# Sequence variants of a minibinder for a Bacillales peptide ABC transporter substrate-binding protein

The most distinctive residue of the chosen site was Trp162, a broad aromatic side chain on a strand of the target. Beside it in sequence lay Ile161 and Val163, with Glu160 and Ser164 at either end of the segment. Tyr133, Gly136 and Ala139 formed a second patch, and Thr102, Lys103 and Met105 lined a nearby loop. The target was a peptide ABC transporter substrate-binding protein from Bacillales. All structures and binding effects described here were computed, not measured.

Target sequence: MGFAKKYYFVLLLISLLFTACNQEQHTNGDLGSVYFNALDSIMVKDEALNSEMRFIALDLTIVKELSENDKKEIKLFLKDKYGVDVIEATLKKLKHKGMYNTKTMVLHGVLLKLEKAKFISNNKAFEFEGSKYRAGNGAVGVKGKLLYRDGKWQPFEIQEIWVS

Starting binder, 70 residues: GEDEIREEERAVRITSDGRTYVLRVHADIDEETGDIFVRMEIPPDAQPLSPAVLERARRQGEAEIRRALQ

Computed backbone of the complex, before any changes:
């Protein structure tokens, strides 16, 4: 086995370690768990908006750190809790798919959108802002934090910051 | 900006338990469709207000905006 093949194998091993180190920016659990708890903190605000929803749509366009596996985990947790399909979409995409009535401004499900999401307090807290949209007169803006306690991300100071 | 969206805002003053609150009501008007999306900000000092008081303020601001539009 030549030197080139040995160095290639060592470089591959080092690359795997660097990839693992980058994934260690996951703090106090996995990213799917923390984002699920943030999104669920929005879902539990104004629960009347969830009534008879056909789906949950997630607009995560501002979130760059989530892998496809993270997103899959978030969708599975939400589907397990709410019993409906969970898709990734913006409101614009939902309009193009015919899932939004443009005359009534009513969506056939709920749309969760994140506007801000970041770890704070030395990665012991997670701060977020987002919204839940059901209809033009049925939407709520939410701000809050999650604290990592007892192996779980727990809601803290969850507030409605606007209503439609 | 070249915006098919027109923005309107009103300040709504309400009194609850002897305190006066100023709540901002916003509207985004889609000028092509005529659709109006109205939302009311809830600042930290207004968080204790009851849902009924908040809903009255939101309706007042929406009515003021709609009157200004026609």
């Amino acid at each position: 086995m030549g030197f080139a093949k040995k160095y290639y194998f060592v470089l591959l091993l080092i690359s795997l370690l660097f990839t693992a180190c980058n994934q260690e920016q996951h703090t106090n659990g996995d990213l799917g768990s923390v984002y699920f708890n943030a999104l669920d903190s929005i879902m539990v605000k104004d629960e009347a908006l969830n009534s008879e929803m056909r789906f949950i749509a997630l607009d995560l366009t501002i979130v760059k750190e989530l892998s496809e596996n993270d997103k899959k985990e978030i969708k599975l947790f939400l589907k397990d809790k709410y019993g409906v399909d969970v898709i990734e979409a913006t409101l614009k995409k939902l309009k193009h798919k015919g899932m939004y009535n443009t005359k009534t401004m009513v969506l056939h499900g709920v749309l969760l959108k994140l506007e801000k999401a970041k770890f704070i307090s030395n990665n012991k807290a997670f701060e977020f802002e987002g919204s839940k949209y059901r209809a033009g007169n049925g939407a709520v803006g939410v701000k809050g934090k999650l604290l990592y306690r007892d192996g779980k991300w727990q809601p803290f100071e969850i507030q409605e910051i606007w209503v439609s | 900006g070249e915006d098919e969206i027109r923005e309107e805002e009103r300040a709504v003053r309400i009194t609850s338990d002897g305190r006066t609150y100023v709540l901002r009501v916003h509207a985004d008007i889609d000028e092509e469709t005529g659709d109006i999306f109205v939302r009311m900000e809830i600042p930290p000092d207004a968080q204790p207000l009851s849902p009924a008081v908040l809903e009255r303020a939101r309706r007042q601001g929406e009515a003021e905006i709609r009157r200004a539009l026609q």

In the starting model, binder strand 3 lay along the target segment 161–164. The backbones of binder Met40 and Ile42 hydrogen-bonded with those of target Val163 and Ile161. Binder Phe37 sat among Met105, Tyr133, Gly136, Ala139, Trp162 and Ser164, while Arg39 lay against Trp162 and Ser164. Asp35 met Met105, Arg58 on helix 1 met Ser164, and the Gln47 side chain hydrogen-bonded to the backbone of Glu160.

## E4R and E41F

Two mutations were made together. Glu4, in a loop, had no lasting contact with the target; Glu41, on strand 3, only grazed Ile161 and Trp162. If E4R and E41F were introduced into the binder, binding to the target was predicted to improve. Phe41 now lay against Trp162, while Arg4 still made no lasting contact. Some contacts of Phe37 and Ile42 were lost. An aromatic ring probably suited Trp162 better than a carboxylate, although the two mutations were not separated. Both were carried forward.

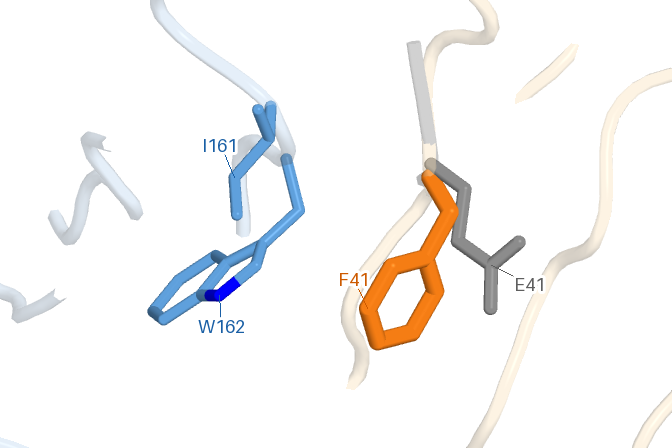
Close-up of E41F, with the old side chain in gray, the new one in orange, and target residues Ile161 and Trp162 in blue. Throughout, dashed lines are the polar contacts of just the one model drawn; the text goes by what most predictions agree on, which may be fewer bonds.

## V38A and R39N

These neighboring mutations were both on strand 3. Val38 lightly touched Gly136, Val163 and Ser164, and Arg39 lay against Trp162. The V38A/R39N variant was predicted to bind the target far worse, and the parent sequence was kept. The model gave no reliable placement for the variant, so its new contacts could not be read. Asparagine is shorter than arginine and uncharged, which may have cost the contact with Trp162, but the share of each mutation remained unknown.

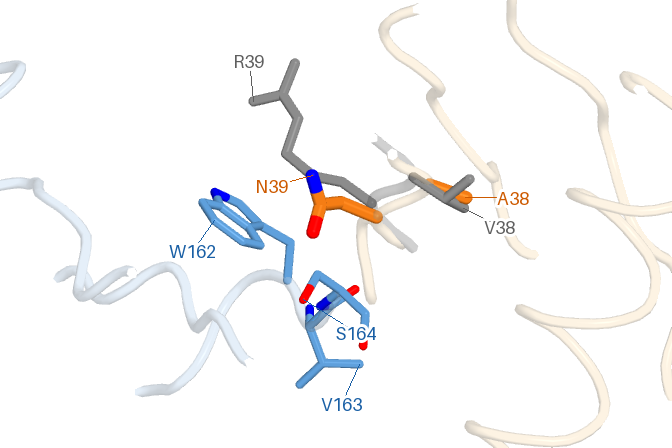
Close-up of V38A and R39N, laid onto the earlier design's pose, with target residues Trp162, Val163 and Ser164.

## Q47F

Gln47 sat in a loop, where its side chain hydrogen-bonded to the backbone of target Glu160. Checked in silico, Q47F looked like a binder downgrade of plain size, and it was not retained. Phe47 made only slight contact with Glu160. The likely reason is that a phenylalanine side chain cannot replace the amide's hydrogen bond.

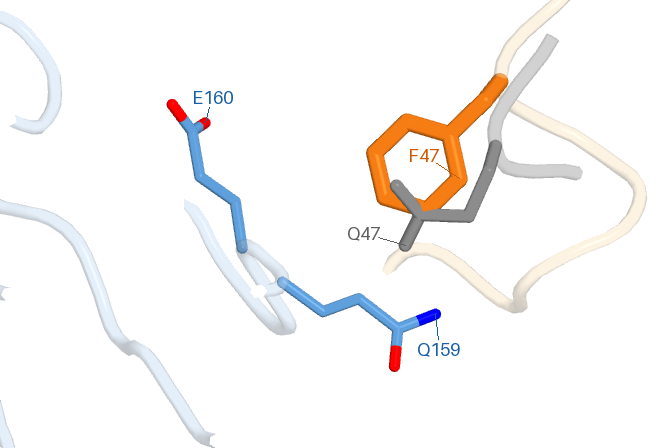
Close-up of Q47F, with target residues Gln159 and Glu160.

## R58I

Arg58, on helix 1, made marginal contact with target Ser164 in the parent sequence. Swapping in R58I was predicted to leave the binder about equally good, and arginine was kept. Ile58 rested more firmly against Ser164. That closer contact apparently added little, perhaps because a nonpolar side chain gains little from a small polar serine.

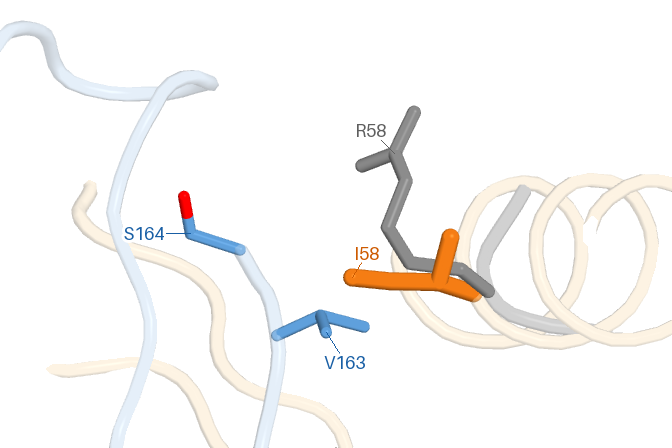
Close-up of R58I, with target residues Val163 and Ser164.

## R39M

This mutation changed Arg39 alone, replacing the long, charged side chain over Trp162 with a long, uncharged one. Introduced into the parent sequence, R39M produced a large predicted loss in binding to the target and was rejected. Met39 still lay against Trp162, although Asp35 lost its contact with Met105. Since the tryptophan contact survived, the missing positive charge may have mattered, but the contacts do not prove it.

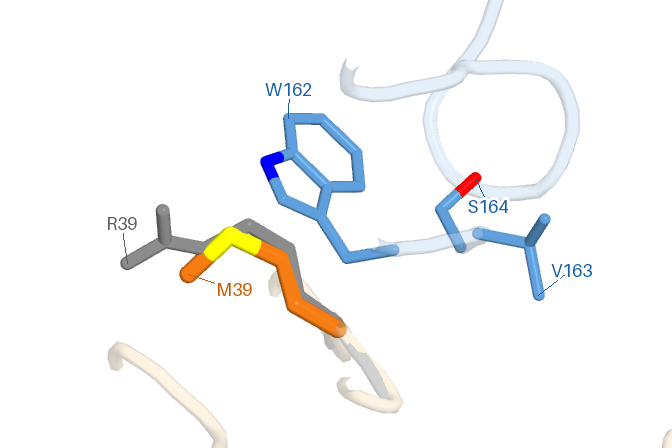
Close-up of R39M, with target residues Trp162, Val163 and Ser164.

## V38I and F41A

Val38 touched Gly136, Val163 and Ser164 lightly, while Phe41 lay against Trp162. Both were mutated at once, one side chain growing and the other shrinking. For the V38I/F41A mutant, predicted target binding was plainly diminished, and neither mutation was kept. Ile38 made the same light contacts as valine. Ala41 only brushed Ile161 and Trp162, and Asp35 no longer met Met105. The loss of the aromatic ring is a plausible cause, though the pair was not tested apart.

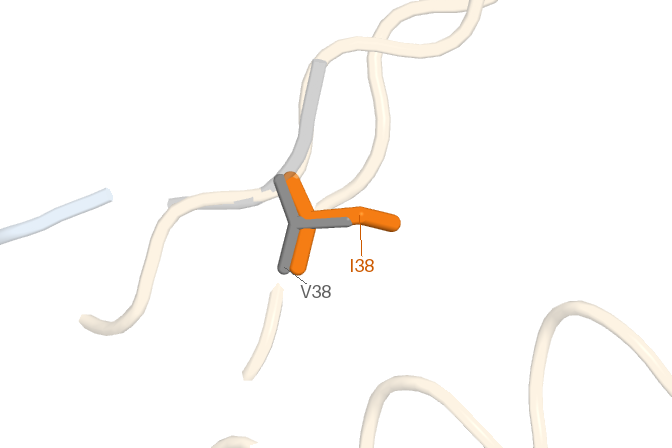
Close-up of V38I, with no target residue near enough to be drawn.

## M40L and L54K

Met40, on strand 3, packed against target Val163 and shared a backbone hydrogen bond with it. Leu54, on helix 1, had no lasting contact with the target. If M40L and L54K were introduced together, binding to the target was predicted to improve. Leu40 kept both of methionine's interactions, and Lys54 came into light contact with Glu160. Ile42 also regained Trp162, and Arg58 settled against Ser164. Lysine's positive charge probably suited the acidic Glu160, but neither mutation could be credited alone. Both joined the parent sequence.

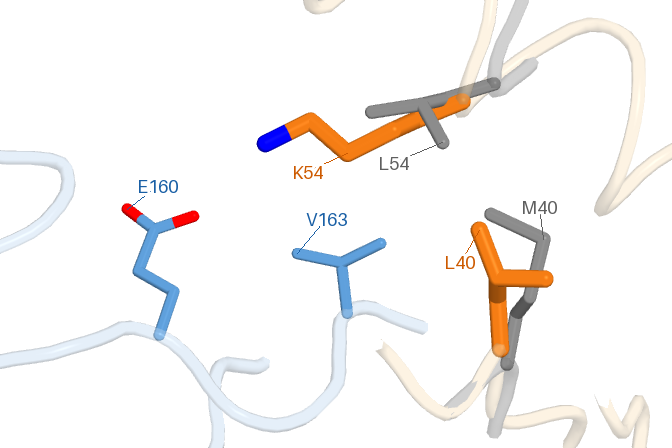
Close-up of M40L and L54K, with target residues Glu160 and Val163.

## I42K

Ile42 paired with target Ile161 through its backbone, while its side chain covered Trp162 and Val163. The I42K variant was predicted to bind the target far worse, so isoleucine stayed. The backbone hydrogen bond survived, but the side-chain packing did not. Asp35 also lost Met105, and Gln47 lost its hydrogen bond to Glu160. A charged lysine was probably a poor substitute for a greasy side chain against Trp162 and Val163.

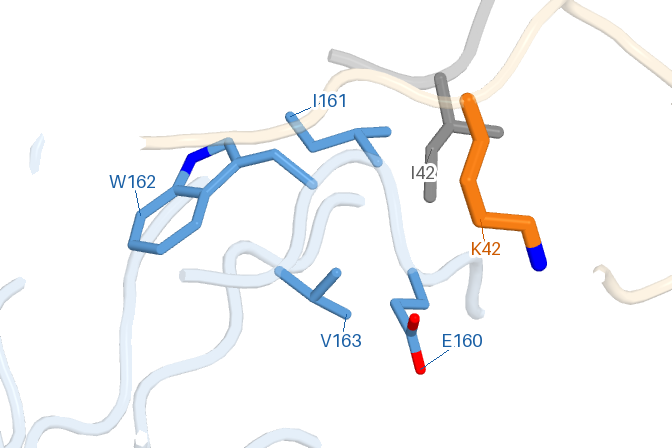
Close-up of I42K, with target residues Glu160, Ile161, Trp162 and Val163.

## D35Y

Asp35, on strand 3, rested against target Met105. Checked in silico, D35Y looked like a wash, and the parent sequence was unchanged. Tyr35 left Met105 for Lys103, packing against it and hydrogen-bonding to its backbone. Elsewhere, Lys54 formed a salt bridge with Glu160. The new polar contact may simply have offset the lost contact with methionine.

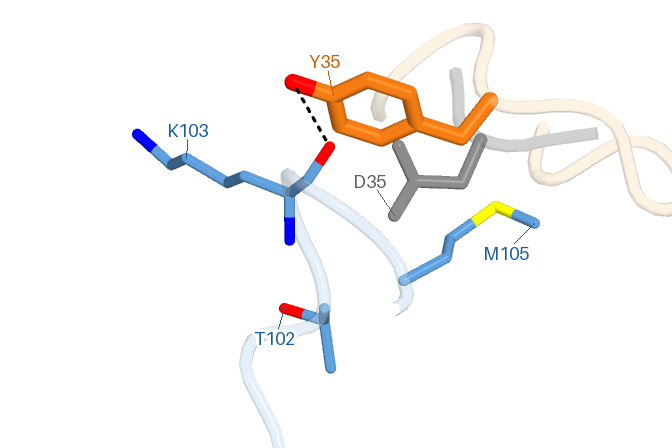
Close-up of D35Y, with target residues Thr102, Lys103 and Met105.

## F37Y

Phe37 was surrounded by target residues Tyr133, Gly136, Ala139, Trp162 and Ser164. The mutation kept the ring and added a hydroxyl group. Swapping in F37Y was predicted to leave a plainly weaker binder of the target, and it was not adopted. Tyr37 reached Met105 but lost Ala139 and Trp162, and Ile42 also lost Trp162. Lys54 gained a salt bridge with Glu160, which evidently did not compensate. The extra polar group was probably unwelcome in this largely nonpolar setting.

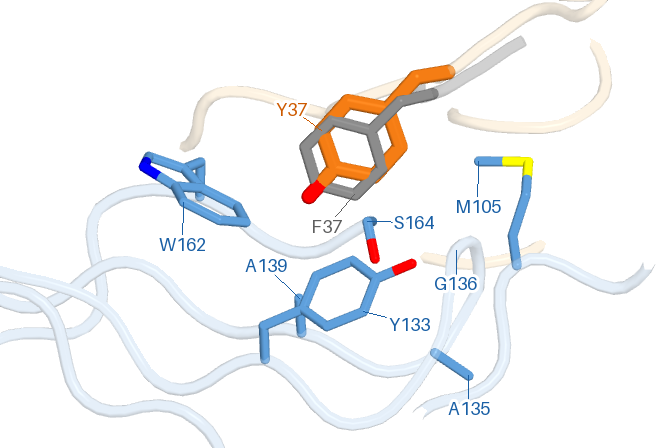
Close-up of F37Y, with target residues Met105, Tyr133, Ala135, Gly136, Ala139, Trp162 and Ser164.

## F37H

The same phenylalanine was next replaced by histidine, a smaller and more polar aromatic. Introduced into the parent sequence, F37H produced a large predicted loss in binding to the target, and Phe37 was retained. Of the five target residues that phenylalanine had met, His37 kept only Gly136. The Lys54–Glu160 salt bridge appeared here too. Histidine's polarity and smaller size probably made it a poor filler for this patch.

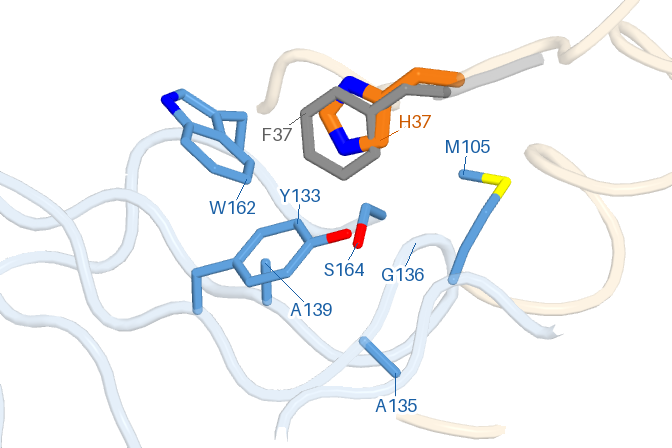
Close-up of F37H, with target residues Met105, Tyr133, Ala135, Gly136, Ala139, Trp162 and Ser164.

## L40F

Leu40 packed against target Val163 and hydrogen-bonded with it, backbone to backbone. For the L40F mutant, predicted target binding was greatly diminished, and leucine was kept. Phe40 preserved both interactions and added contact with Ser164. However, Ile42 lost Val163 and Arg58 lost Ser164. The larger ring may have crowded out these neighbors.

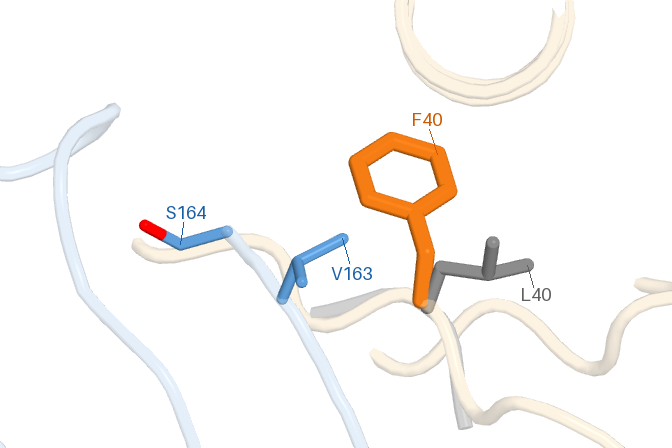
Close-up of L40F, with target residues Val163 and Ser164.

## R58V

Arg58 now rested against target Ser164, and a shorter, uncharged side chain was tried there. If R58V was introduced into the binder, binding to the target was predicted to stay about the same, so the mutation was not carried forward. Val58 kept the contact with Ser164. Lys54 gained a salt bridge with Glu160 and packed against Val163, while Ile42 lost Trp162. These gains and losses may have balanced, with arginine's charge apparently dispensable here.

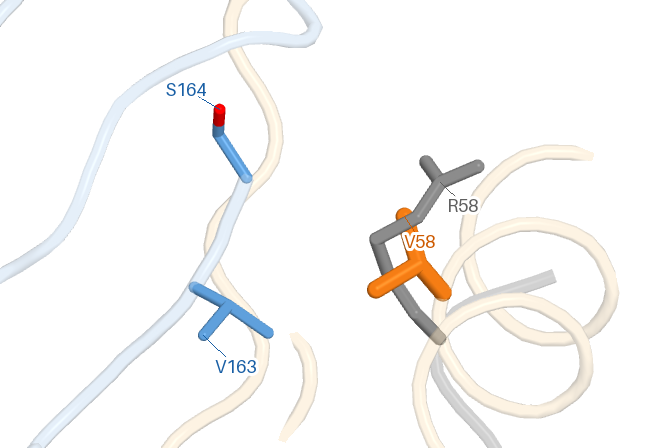
Close-up of R58V, with target residues Val163 and Ser164.

## I42T and R58G

Ile42 covered Trp162 and Val163, and Arg58 met Ser164. Both side chains were cut down in one variant. The I42T/R58G variant was predicted to bind the target worse, by a plain margin, and was set aside. Thr42 kept the backbone pairing with Ile161 and gained a hydrogen bond to Glu160, but lost the packing on Trp162 and Val163. Gly58 made no lasting contact. Threonine's smaller, more polar side chain probably covered the site less well, though the contribution of R58G was not isolated.

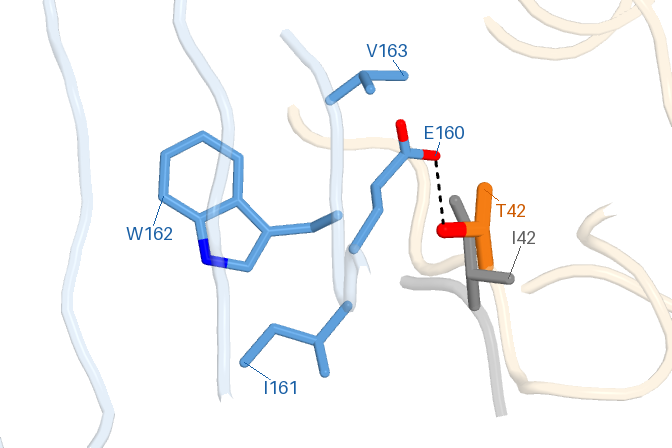
Close-up of I42T, with target residues Glu160, Ile161, Trp162 and Val163.

## F41R and I42F

This pair replaced Phe41, which lay against Trp162, and Ile42, which covered Trp162 and Val163. Checked in silico, F41R with I42F looked like a severe binder downgrade, and neither was kept. Arg41 only skimmed Ile161 and Trp162. Phe42 retained the backbone pairing and packed against Ile161, Trp162 and Val163, but Gln47 lost its hydrogen bond to Glu160. The loss of that polar contact may have contributed; the two mutations were not separated.

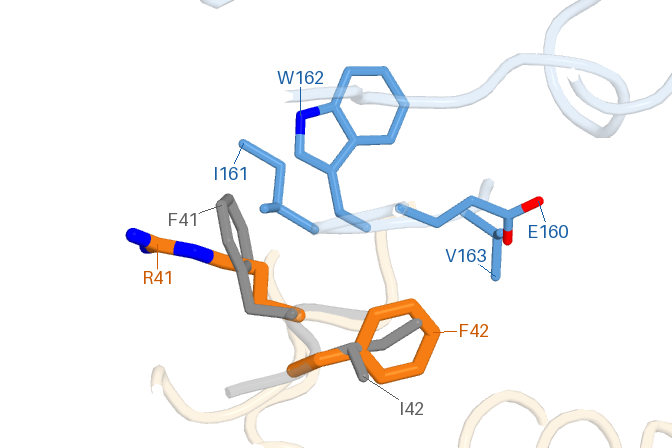
Close-up of F41R and I42F, with target residues Glu160, Ile161, Trp162 and Val163.

## K54R

Lys54 lightly touched target Glu160, and arginine offered the same charge on a larger group. Swapping in K54R was predicted to leave an equally good binder of the target, and lysine remained. Arg54 formed a salt bridge with Glu160, but Ile42 lost its contact with Trp162. With the charge unchanged, little net difference was perhaps to be expected.

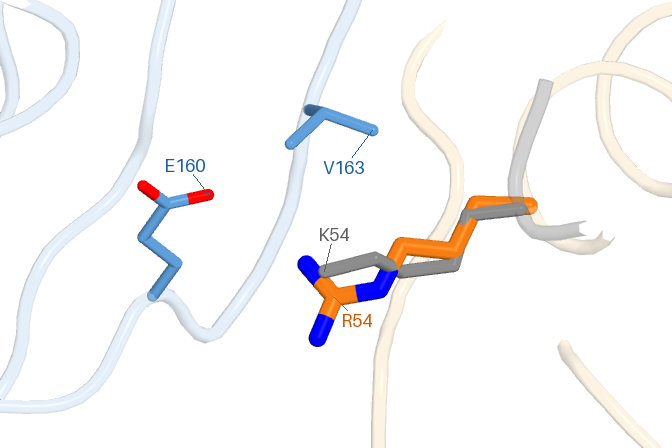
Close-up of K54R, with target residues Glu160 and Val163.

## D35A

Asp35 was revisited with a small, uncharged side chain; in the parent sequence it still rested against Met105. Introduced there, D35A produced a plain predicted gain in binding to the target and was carried forward. Ala35 kept the contact with Met105, and Thr33 now packed against Lys103. A nonpolar side chain probably sat more comfortably beside methionine than a charged one.

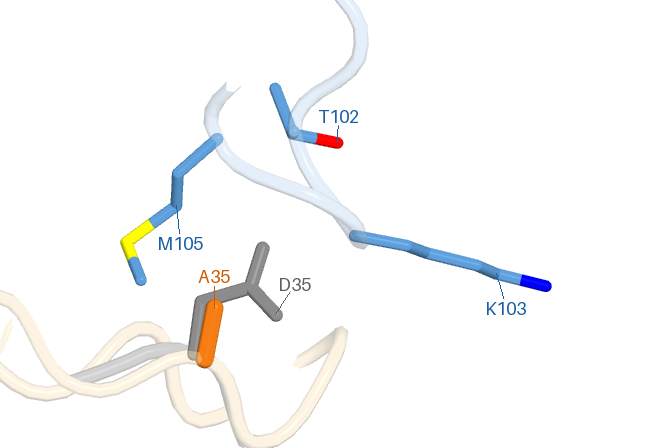
Close-up of D35A, with target residues Thr102, Lys103 and Met105.

## R39F and R58P

Arg39 lay against Trp162 and Arg58 against Ser164; both were replaced together. For the R39F/R58P mutant, predicted target binding was greatly diminished, and the parent sequence stood. No trustworthy placement was obtained, so the contacts offer no explanation. Proline commonly disrupts helices, which may have hurt at position 58, but the effect of R39F could not be separated from it.

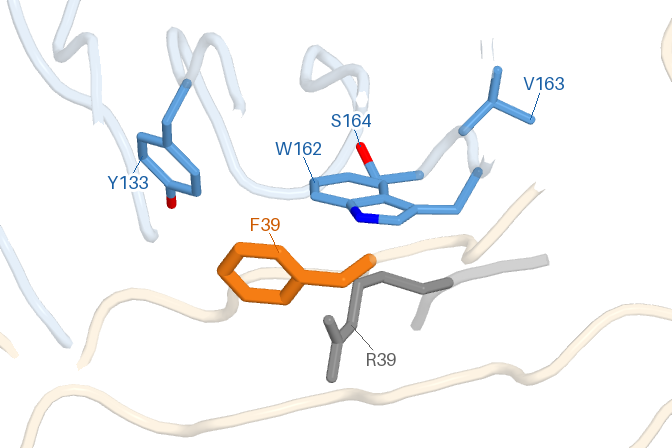
Close-up of R39F, laid onto the earlier design's pose, with target residues Tyr133, Trp162, Val163 and Ser164.

## Final sequence

The best design was the D35A variant, which also carried E4R, E41F, M40L and L54K. It was predicted to bind far better than the starting binder, with a confidently modelled interface.

Final binder: GEDRIREEERAVRITSDGRTYVLRVHADIDEETGAIFVRLFIPPDAQPLSPAVKERARRQGEAEIRRALQ

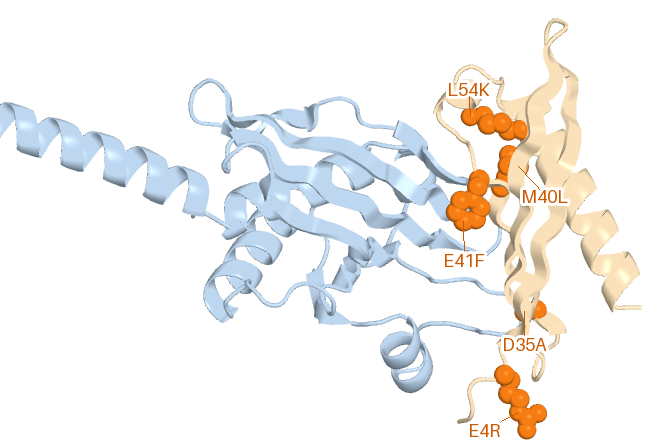
The whole final complex, with the target in pale blue, the binder in pale orange, and side chains that differ from the start as orange spheres.

## What this target wants from a binder

The predictions favored a strand that pairs with target residues 161–163 and covers Trp162 with well-matched side chains. Backbone pairing was not enough: it persisted in several variants with much weaker predicted binding.

Position 37 favored phenylalanine; tyrosine and histidine, each tested alone, were both worse. Position 42 favored a greasy, medium-sized side chain. Lysine was clearly unfavorable, while threonine and phenylalanine fared badly only in combinations. Position 40 accepted leucine, but phenylalanine was too costly.

Arginine was the favored residue at position 39. Methionine alone caused a large loss, and asparagine and phenylalanine failed in pairs. An aromatic residue at position 41 looked favorable, though every test there included a second mutation. Gln47 was worth keeping for its side-chain hydrogen bond to the backbone of Glu160.

At position 35, small, nonpolar alanine was preferred to aspartate, while tyrosine offered no advantage. A positive charge at position 54 was reasonable near Glu160, with lysine and arginine equivalent. Position 58 tolerated isoleucine and valine; glycine and proline appeared only in losing pairs, so their own effects remain uncertain, as do those of changes at position 38.

Overall, the predictions advised against placing polar or charged groups where Phe37 and Ile42 pack, adding bulk at position 40, or giving up Arg39.